The target was a GCN5 family acetyltransferase from Bacillota.

Target sequence: MILETPRLILRKISTGDYQGISRILQDAEVMYAWGHAFSDQEVTAWINENIMRYERDGYSYWAVIEKSSGQLIGVCGIIAESADNEDYVGIGYIFNKAFWHQGLAFESANACKSYALHTLKIPELTAQIIPENFSSRNLAEKLDMSVMKQFNRLYRGKLVPHILYGCSK

Starting nanobody (VHH), numbered sequentially along the chain: EVQLVESGGGLVQPGGSLRLSCTASGMILSDNSMGWYRQAPGNQRELAATINTKGYTYYADSVKGRFTISRDKNTVYLQMNSLKPEDTAVYYCHLTNWYGLSPTEMYWGQGTQVTVSS

In silico complex, binder last:
């Protein structure tokens, strides 16, 4: 267990989480902001990359478990990332669509923010969000994050605009 | 798009060595990692080793001390020493282009068979 909130437990992802994570990452509606739903092999690789990052960084995406059901309902965590050739530590969250609009993404992301800034002593936490992802932008604002800049990412041969949000202690 | 071509597999006796190579071509982002996963019959594909463009490496516990990953630009090598029968698997070269919080572009080679038996 990494973090606990009133309704949620955040813990390290393991290879046993494949089915629960597949339900999220293979849903095209959930993954529209990521440009594609993942194949079976992509889910496996994603899981293993997170497990490797726990060793490398001490953090990555964590499994979000609903206490009442024991169900894996999302992933949320603190991620080493780059933007515009600069290194950042960001927050990320992807939730099963059945659990949207219940304040659960905010509950987990807010706990991750506090852990990053106060326990891990990370001086600045960021989020990289496409402009059309209004729900994630609203969440960043609820987390008291502000726009730092705009930049483009090359994704499958196309430049995709992104907004960099940030906050500090 | 990224294409991955791996080579170097084969049949080897326990205690032997093999060297795998993989060359990536296409749209490779400056923030990427390359590595090797393996899949034995009846098992899930598992990570063996990875290396990023800054030289950070990671090894599964099952191969630490026996496998060494290295990289020259877009070619990655896996030196496999002291091979055991449990290393028998199809080895898949892997490249991830990283987009911030998203591991969204992941590419796989066709795989190369490594068989360790007497």
């Amino acid at each position: 267990m990494i973090l606990e909130t009133p309704r949620l437990i955040l813990r390290k992802i393991s290879t046993g989480d494949y089915q629960g994570i597949s339900r999220i990452l293979q849903d095209a509606e959930v993954m529209y902001a990521w440009g594609h739903a993942f194949s079976d092999q992509e889910v496996t690789a994603w899981i293993n990359e997170n497990i490797m990052r726990y060793e490398r960084d001490g953090y990555s995406y964590w499994a979000v478990i609903e206490k009442s059901s024991g169900q894996l309902i999302g992933v949320c965590g603190i991620i080493a990332e780059s933007a515009d050739n600069e290194d950042y530590v960001g927050i990320g969250y992807i939730f099963n669509k059945a659990f949207w609009h219940q304040g659960l993404a905010f509950e987990s992301a807010n706990a991750c923010k506090s852990y990053a800034l106060h326990t891990l002593k990370i001086p600045e936490l960021t989020a990289q969000i496409i402009p059309e992802n209004f729900s994630s932008r609203n969440l960043a604002e609820k987390l008291d994050m502000s726009v730092m800049k705009q930049f483009n990412r090359l994704y499958r041969g196309k430049l995709v605009p992104h907004i960099l949000y940030g906050c500090s202690k | 798009e990224v294409q991955l071509v791996e080579s170097g597999g084969g049949l080897v006796q326990p205690g032997g060595s093999l060297r795998l190579s993989c060359t990536a071509s296409g749209m490779i982002l400056s923030d990427n990692s390359m590595g090797w996963y393996r899949q034995a019959p009846g098992n899930q594909r598992e990570l063996a080793a990875t290396i990023n463009t800054k030289g950070y490496t990671y090894y599964a516990d099952s191969v630490k001390g026996r496998f060494t990953i290295s990289r020259d630009k877009n070619t990655v090598y896996l030196q496999m020493n002291s091979l055991k029968p449990e290393d028998t698997a199809v080895y898949y070269c892997h490249l991830t282009n990283w987009y911030g919080l998203s591991p969204t572009e992941m590419y796989w080679g066709q795989g190369t068979q490594v068989t360790v038996s007497s």

All structures and binding outcomes described here were computed, and none was measured.

## Variant 1: K54T+Y99K+M106V

Predicted affinity decreased when K54T+Y99K+M106V was introduced into the starting design, the first parent. Binder Y99, in CDR3, had rested against target R153 and L154 and hydrogen-bonded to the L154 backbone. Binder M106 had lain against target E42 and A45, whereas K54, in CDR2, had no consistent partner. The variant could not be placed reliably on the target. A lysine near target R153 may have been repelled, but the three effects could not be separated.

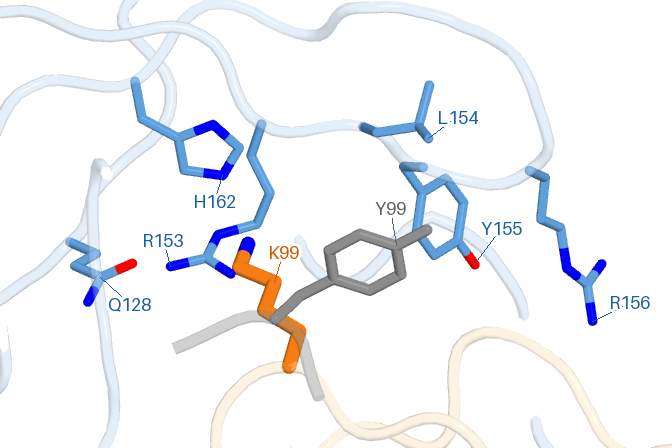
Y99K near target R153 and L154, with the old side chain in gray, the new one in orange and target residues in blue. In every panel, a dashed line is a polar contact in that particular model; only those that persist from model to model count as bonds in the text.

## Variant 2: M106R

With M106R alone, the nanobody was expected to be a much weaker binder. The parent's methionine had covered E42 and A45 on a target helix, and its replacement left no dependable binding mode. Although target E42 might seem to invite a positive charge, the result suggested that this site suited a flexible, nonpolar side chain better.

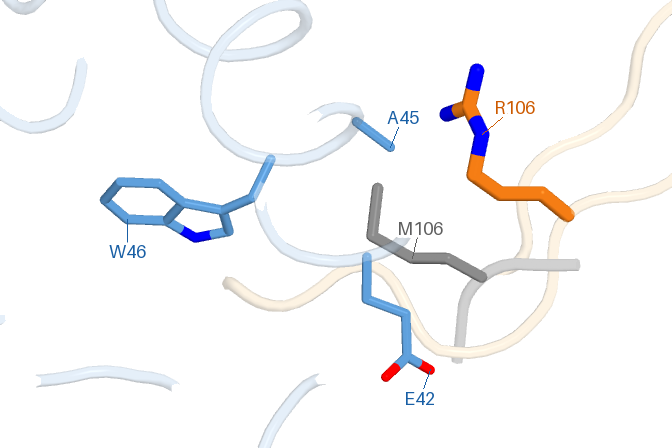
M106R with target E42, A45 and W46.

## Variant 3: S33D

The CDR1 substitution S33D caused the modelled interface to deteriorate. Serine had only grazed target E49, whereas aspartate set a second negative charge beside it. Repulsion between the carboxylates was the likely cost, and a new hydrogen bond from binder Y99 to target R153 did not make up for it.

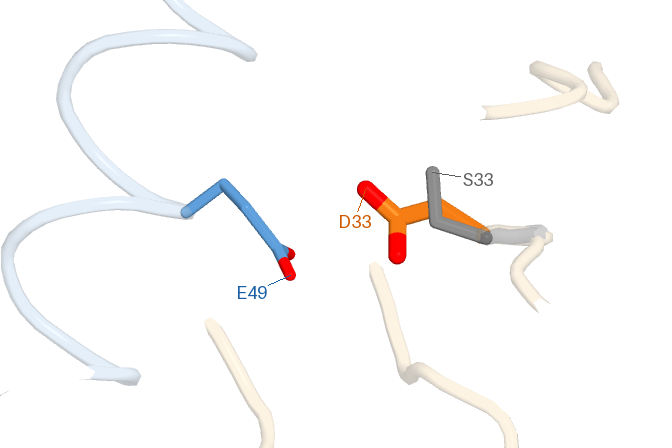
S33D beside target E49, with the parent superposed on the new pose.

## Variant 4: T104I

T104I increased predicted affinity, and this variant became the parent. Like the threonine before it, the CDR3 isoleucine lay against target Y155, but its backbone also hydrogen-bonded to target R156. Isoleucine retains threonine's branched shape while offering more nonpolar surface, which plausibly suited the aromatic ring. Farther away, binder Y37 and Y56 gained contacts with target Q41 and E55, respectively.

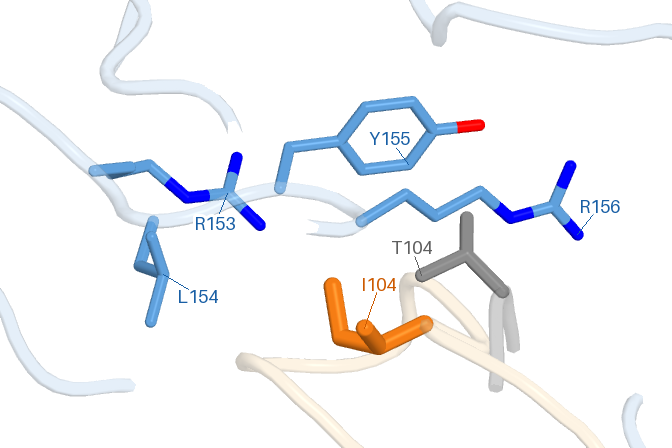
T104I alongside target R153, L154, Y155 and R156.

## Variant 5: Y56W+T96K+I104V

A large decrease in predicted affinity followed Y56W+T96K+I104V. In the parent, Y56 of CDR2 had leaned on target E55 and R56, binder T96 had brushed target A45, and binder I104 had engaged target Y155 and R156. No trustworthy complex emerged for the variant. The larger ring, the added charge and the shorter aliphatic side chain were all possible causes.

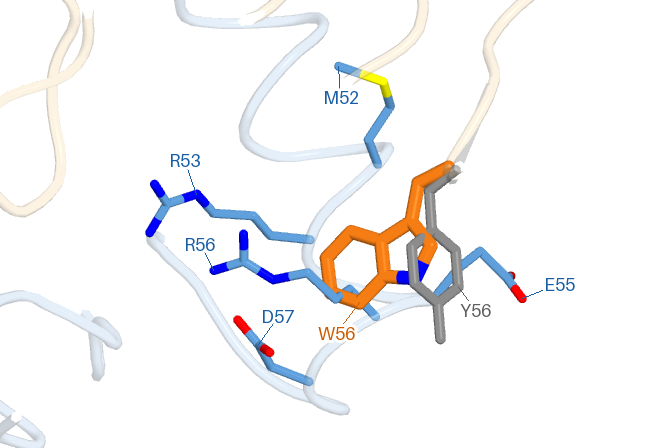
Y56W near target E55 and R56, with the variant superposed on the parent's pose.

## Variant 6: Y58L+Y99E+G100N

The modelled interface improved greatly with Y58L+Y99E+G100N, and all three substitutions were carried forward. In CDR2, Y58 had contacted target T15, N48 and I51. Leucine kept the latter two and exchanged T15 for M52, placing an aliphatic side chain on a largely nonpolar patch of the target helix.

Binder Y99 had lain against target R153 and, in this parent, hydrogen-bonded to the target S82 backbone. Glutamate preserved the R153 contact and added a salt bridge to it. Binder G100 had offered only a backbone hydrogen bond to target R53, whereas asparagine met target E81 and hydrogen-bonded to Q128 and the S82 backbone. Better charge and polar pairing may have outweighed the loss of contacts from binder Y37, L47 and L101 to target Q41, N48 and N50, although no single substitution could be credited.

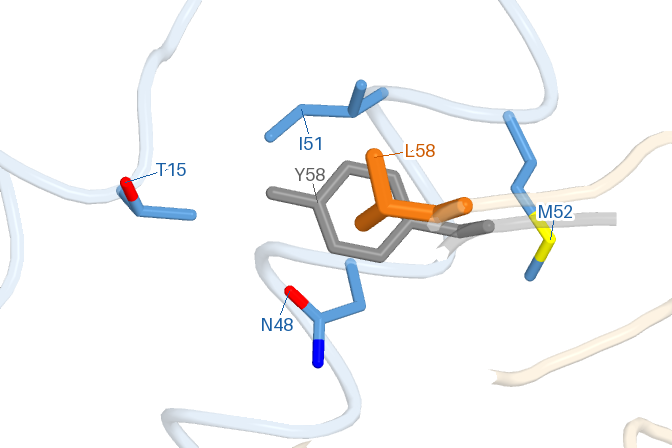
Y58L among target T15, N48, I51 and M52.

## Variant 7: L101N

L101N sharply decreased predicted affinity. The CDR3 leucine had nestled among target E49, R53, Y61 and I79, with its backbone hydrogen-bonded to target W46. Asparagine retained that bond but packed only against Y61, and the hydrogen bond from binder W98 to target E49 also disappeared. A polar amide was apparently a poor replacement for hydrocarbon in this pocket.

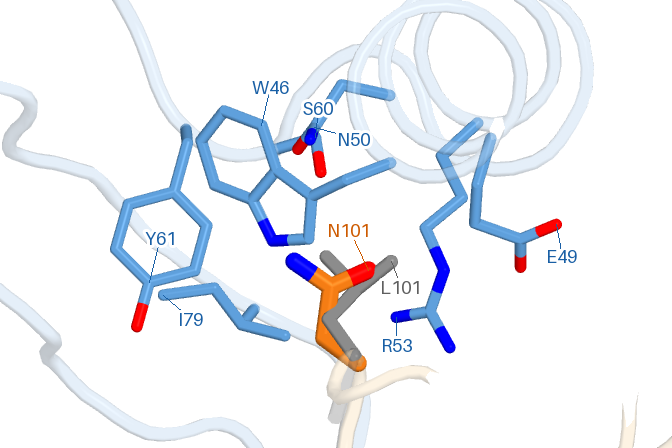
L101N among target W46, E49, R53, Y61 and I79.

## Variant 8: S33N+P103L

The variant carrying S33N+P103L was expected to be a far weaker binder. Binder N33 hydrogen-bonded to target E49, which serine had scarcely reached, while binder W98 lost its own bond to that residue. Binder L103 contacted target F38 and E42, just as proline had. These contacts did not readily explain so large an effect, though proline's rigid ring may have helped to shape CDR3.

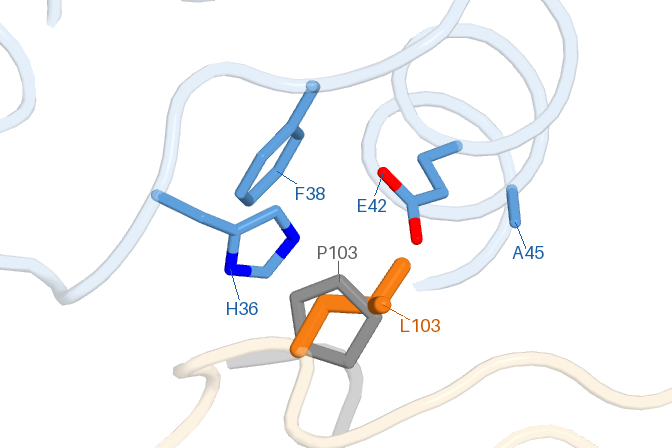
P103L with target H36, F38, E42 and A45.

## Variant 9: Y56L+L101I

Under Y56L+L101I, the modelled interface deteriorated markedly. Binder L56 kept the tyrosine's contact with target R56 but not with E55. Binder I101 still reached target R53, Y61 and I79, yet lacked the E49 contact and the backbone bond to W46. The salt bridge from binder D31 to target R53 was also lost. Branching closer to the backbone may have compromised the fit at position 101, but Y56L could equally have contributed.

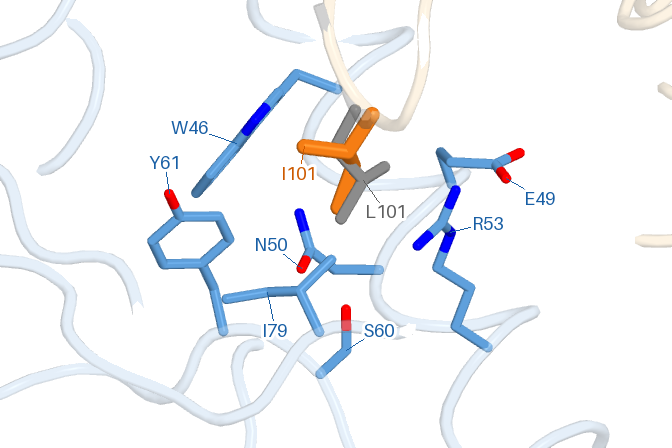
L101I with target W46, E49, R53, Y61 and I79.

## Variant 10: T57I+L101R

Predicted affinity decreased steeply for T57I+L101R. Binder position 57 lost its marginal contact with target M52. The arginine gave up leucine's packing against target E49 and R53 but kept W46, Y61 and I79 as partners. It also reached target W34, formed a salt bridge with E81, and hydrogen-bonded to Y61 and the I91 backbone. The cost of stripping water from a charged group may have exceeded what these interactions returned.

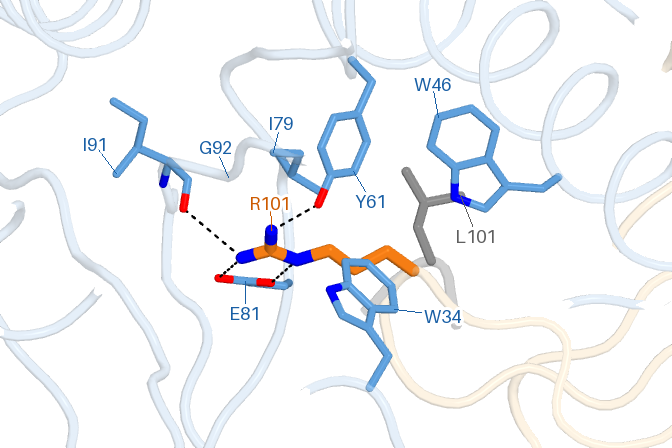
L101R among target W34, Y61, I79, E81 and I91.

## Variant 11: L101G

Removing the side chain through L101G made the modelled interface deteriorate severely. Glycine only skimmed target W46, E49 and R53, and leucine's contacts with target Y61 and I79 vanished. Binder L58 also parted from target M52. An emptied pocket and a more flexible loop were both plausible explanations.

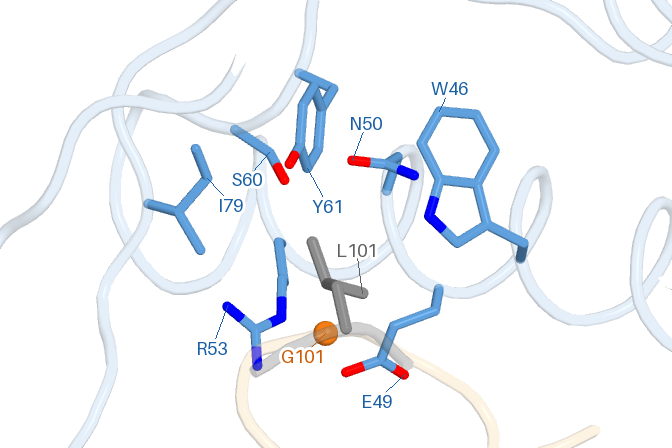
L101G near target W46, E49, R53, Y61 and I79.

## Variant 12: N100Y

N100Y was expected to yield a weaker binder than the parent. Tyrosine lay against target E81 and Q128 and hydrogen-bonded to the Q128 backbone, but did not reproduce asparagine's bond to the target S82 backbone. The compact amide seemed better matched to the spacing of these polar groups.

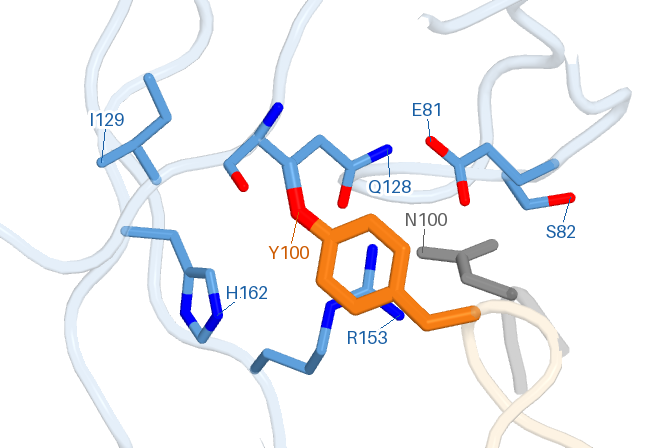
N100Y beside target E81, S82 and Q128.

## Variant 13: L101Y

With L101Y, predicted affinity decreased substantially. Tyrosine retained leucine's interactions with target W46, R53, Y61 and I79, traded E49 for N50, and hydrogen-bonded to target R53, S60 and the A80 backbone. CDR2 contacts were rearranged as well, with binder K54 and Y56 losing their packing against target R56 and E55. The additional hydrogen bonds apparently could not compensate for a departure from leucine's size and shape.

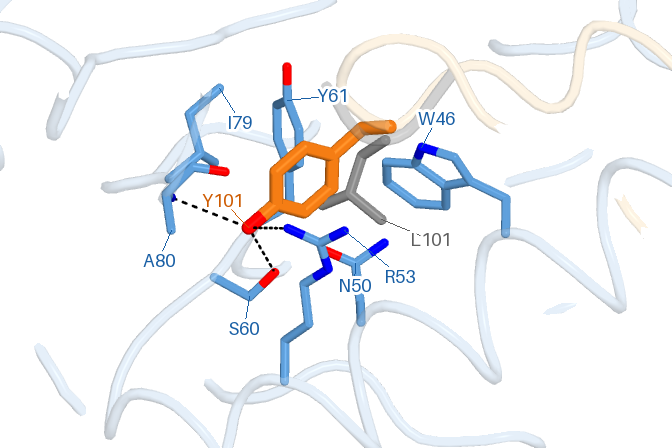
L101Y among target N50, R53, S60, Y61, I79 and A80.

## Variant 14: T50Y+I51L+P103Y

The combination T50Y+I51L+P103Y produced a large deterioration of the modelled interface. Binder Y50 kept threonine's contact with target M52 and added target N48 and a hydrogen bond to E49, while binder position 51 lost its faint contact with M52. Binder Y103 left proline's site on target F38 and E42 for W34, R153, Y155 and H162, hydrogen-bonding to the last. Binder I104 in turn moved from target Y155 to F38. This reorganization of CDR3 may have been costly, although it could not be separated from the CDR2 substitutions.

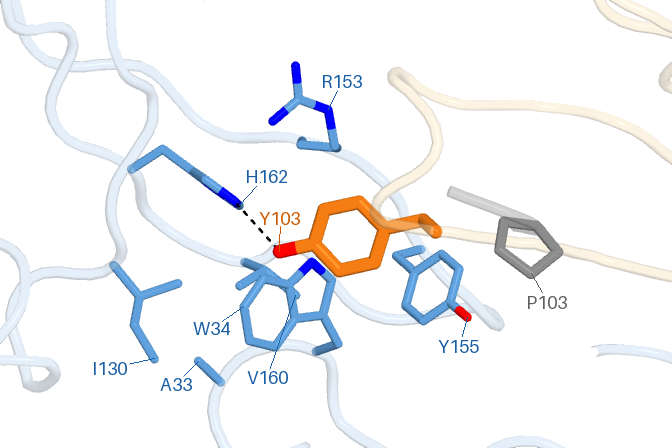
P103Y near target W34, R153, Y155 and H162, with the parent superposed on the new pose.

## Variant 15: T96N+N100I+L101F

A much weaker binder was expected from T96N+N100I+L101F. The nanobody shifted on the target, and the light contact of binder position 96 moved from target A45 to E49. Binder I100 lacked asparagine's hydrogen bonds and took over target Y61 and I79, formerly partners of L101. Binder F101 lay instead against target E81, I91, G92 and Q128. The loop thus appeared to have slipped out of its earlier fit, putting nonpolar side chains where asparagine had satisfied polar groups.

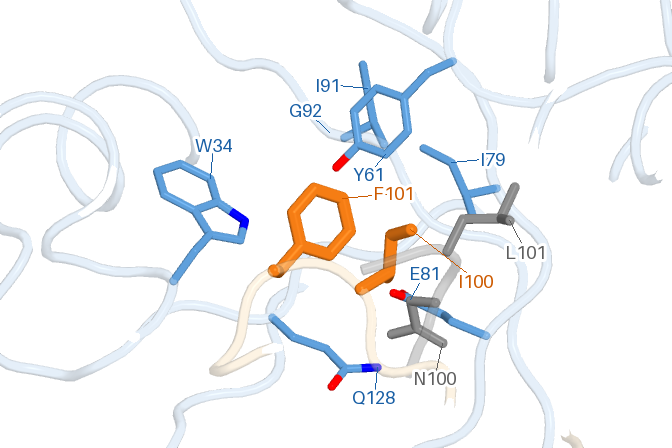
L101F and N100I among target Y61, I79, E81, I91 and Q128, with the parent superposed on the new pose.

## Variant 16: N52D+S102T

Predicted affinity increased with N52D+S102T, which became the parent. Binder N52 had made only glancing contact with target E49, M52 and R56, whereas aspartate settled against M52 and formed a salt bridge with R56. Binder S102 had sat loosely near target W34, H36 and Y155, and threonine, with its extra methyl group, packed against W34. The binder P103 backbone also gained a hydrogen bond to target H36. Either substitution could have supplied the benefit, which came despite some lost CDR2 packing and the approach of binder K54 to the similarly charged target R56.

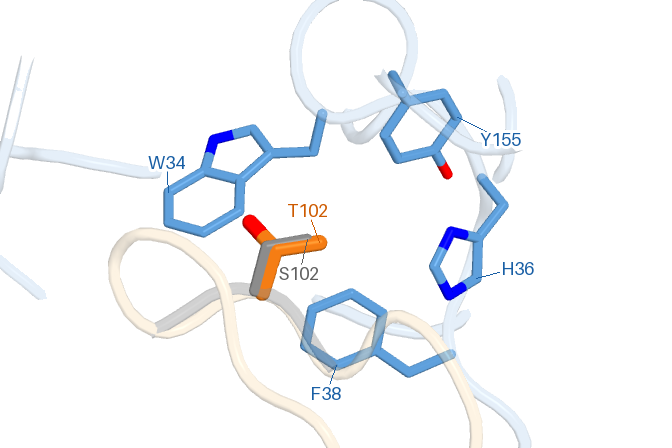
S102T with target W34, H36, F38 and Y155.

## Variant 17: L101K

The modelled interface deteriorated greatly with L101K. Lysine preserved the backbone bond to target W46 and the packing against R53, Y61 and I79, but lost target E49 and brought a positive charge close to R53. Neighboring binder N100 lost its hold on target E81 and S82. Repulsion and partial burial of the charge probably both contributed.

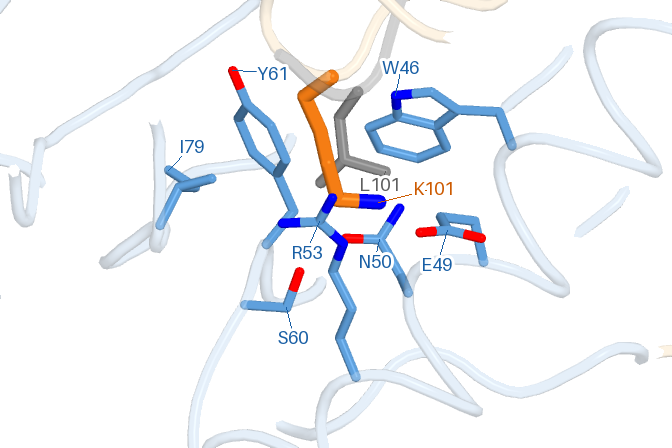
L101K among target W46, E49, R53, Y61 and I79.

## The resulting design and the target's preferences

Variant 16 was the best design overall, carrying N52D+Y58L+Y99E+G100N+S102T+T104I. Its interface was modelled with confidence, and it was expected to be a much stronger binder than the starting nanobody.

Final sequence: EVQLVESGGGLVQPGGSLRLSCTASGMILSDNSMGWYRQAPGNQRELAATIDTKGYTLYADSVKGRFTISRDKNTVYLQMNSLKPEDTAVYYCHLTNWENLTPIEMYWGQGTQVTVSS

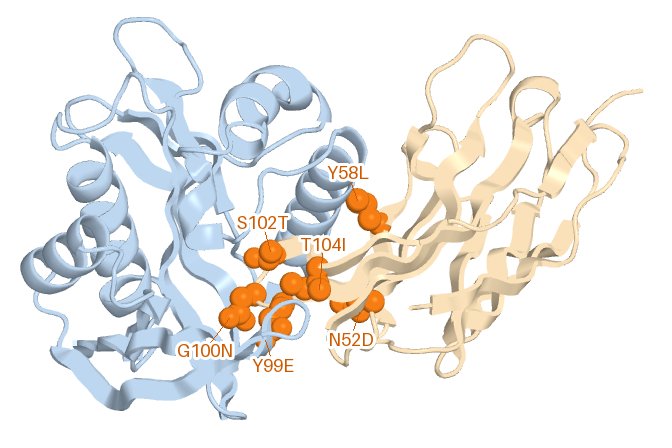
The final complex, with the target in pale blue, the binder in pale orange and side chains that differ from the start as orange spheres.

The predictions favored an interface carried mainly by CDR3, most clearly by leucine at binder position 101, set among target E49, R53, Y61 and I79. Single substitutions also supported a compact amide at 100 for target S82 and Q128, isoleucine at 104 against target Y155, and methionine over arginine at 106. Evidence from combined substitutions pointed to acidic residues at binder positions 99 and 52, opposite target R153 and R56, along with leucine at 58 on the target helix, threonine at 102 against target W34, and a retained proline at 103.

The predictions disfavored an acidic residue at binder position 33 beside target E49, tyrosine at 100, and every tested variant that replaced L101, even those that added hydrogen bonds or a salt bridge. Overall, they favored keeping that leucine in its pocket while matching the charges and nonpolar surfaces around it.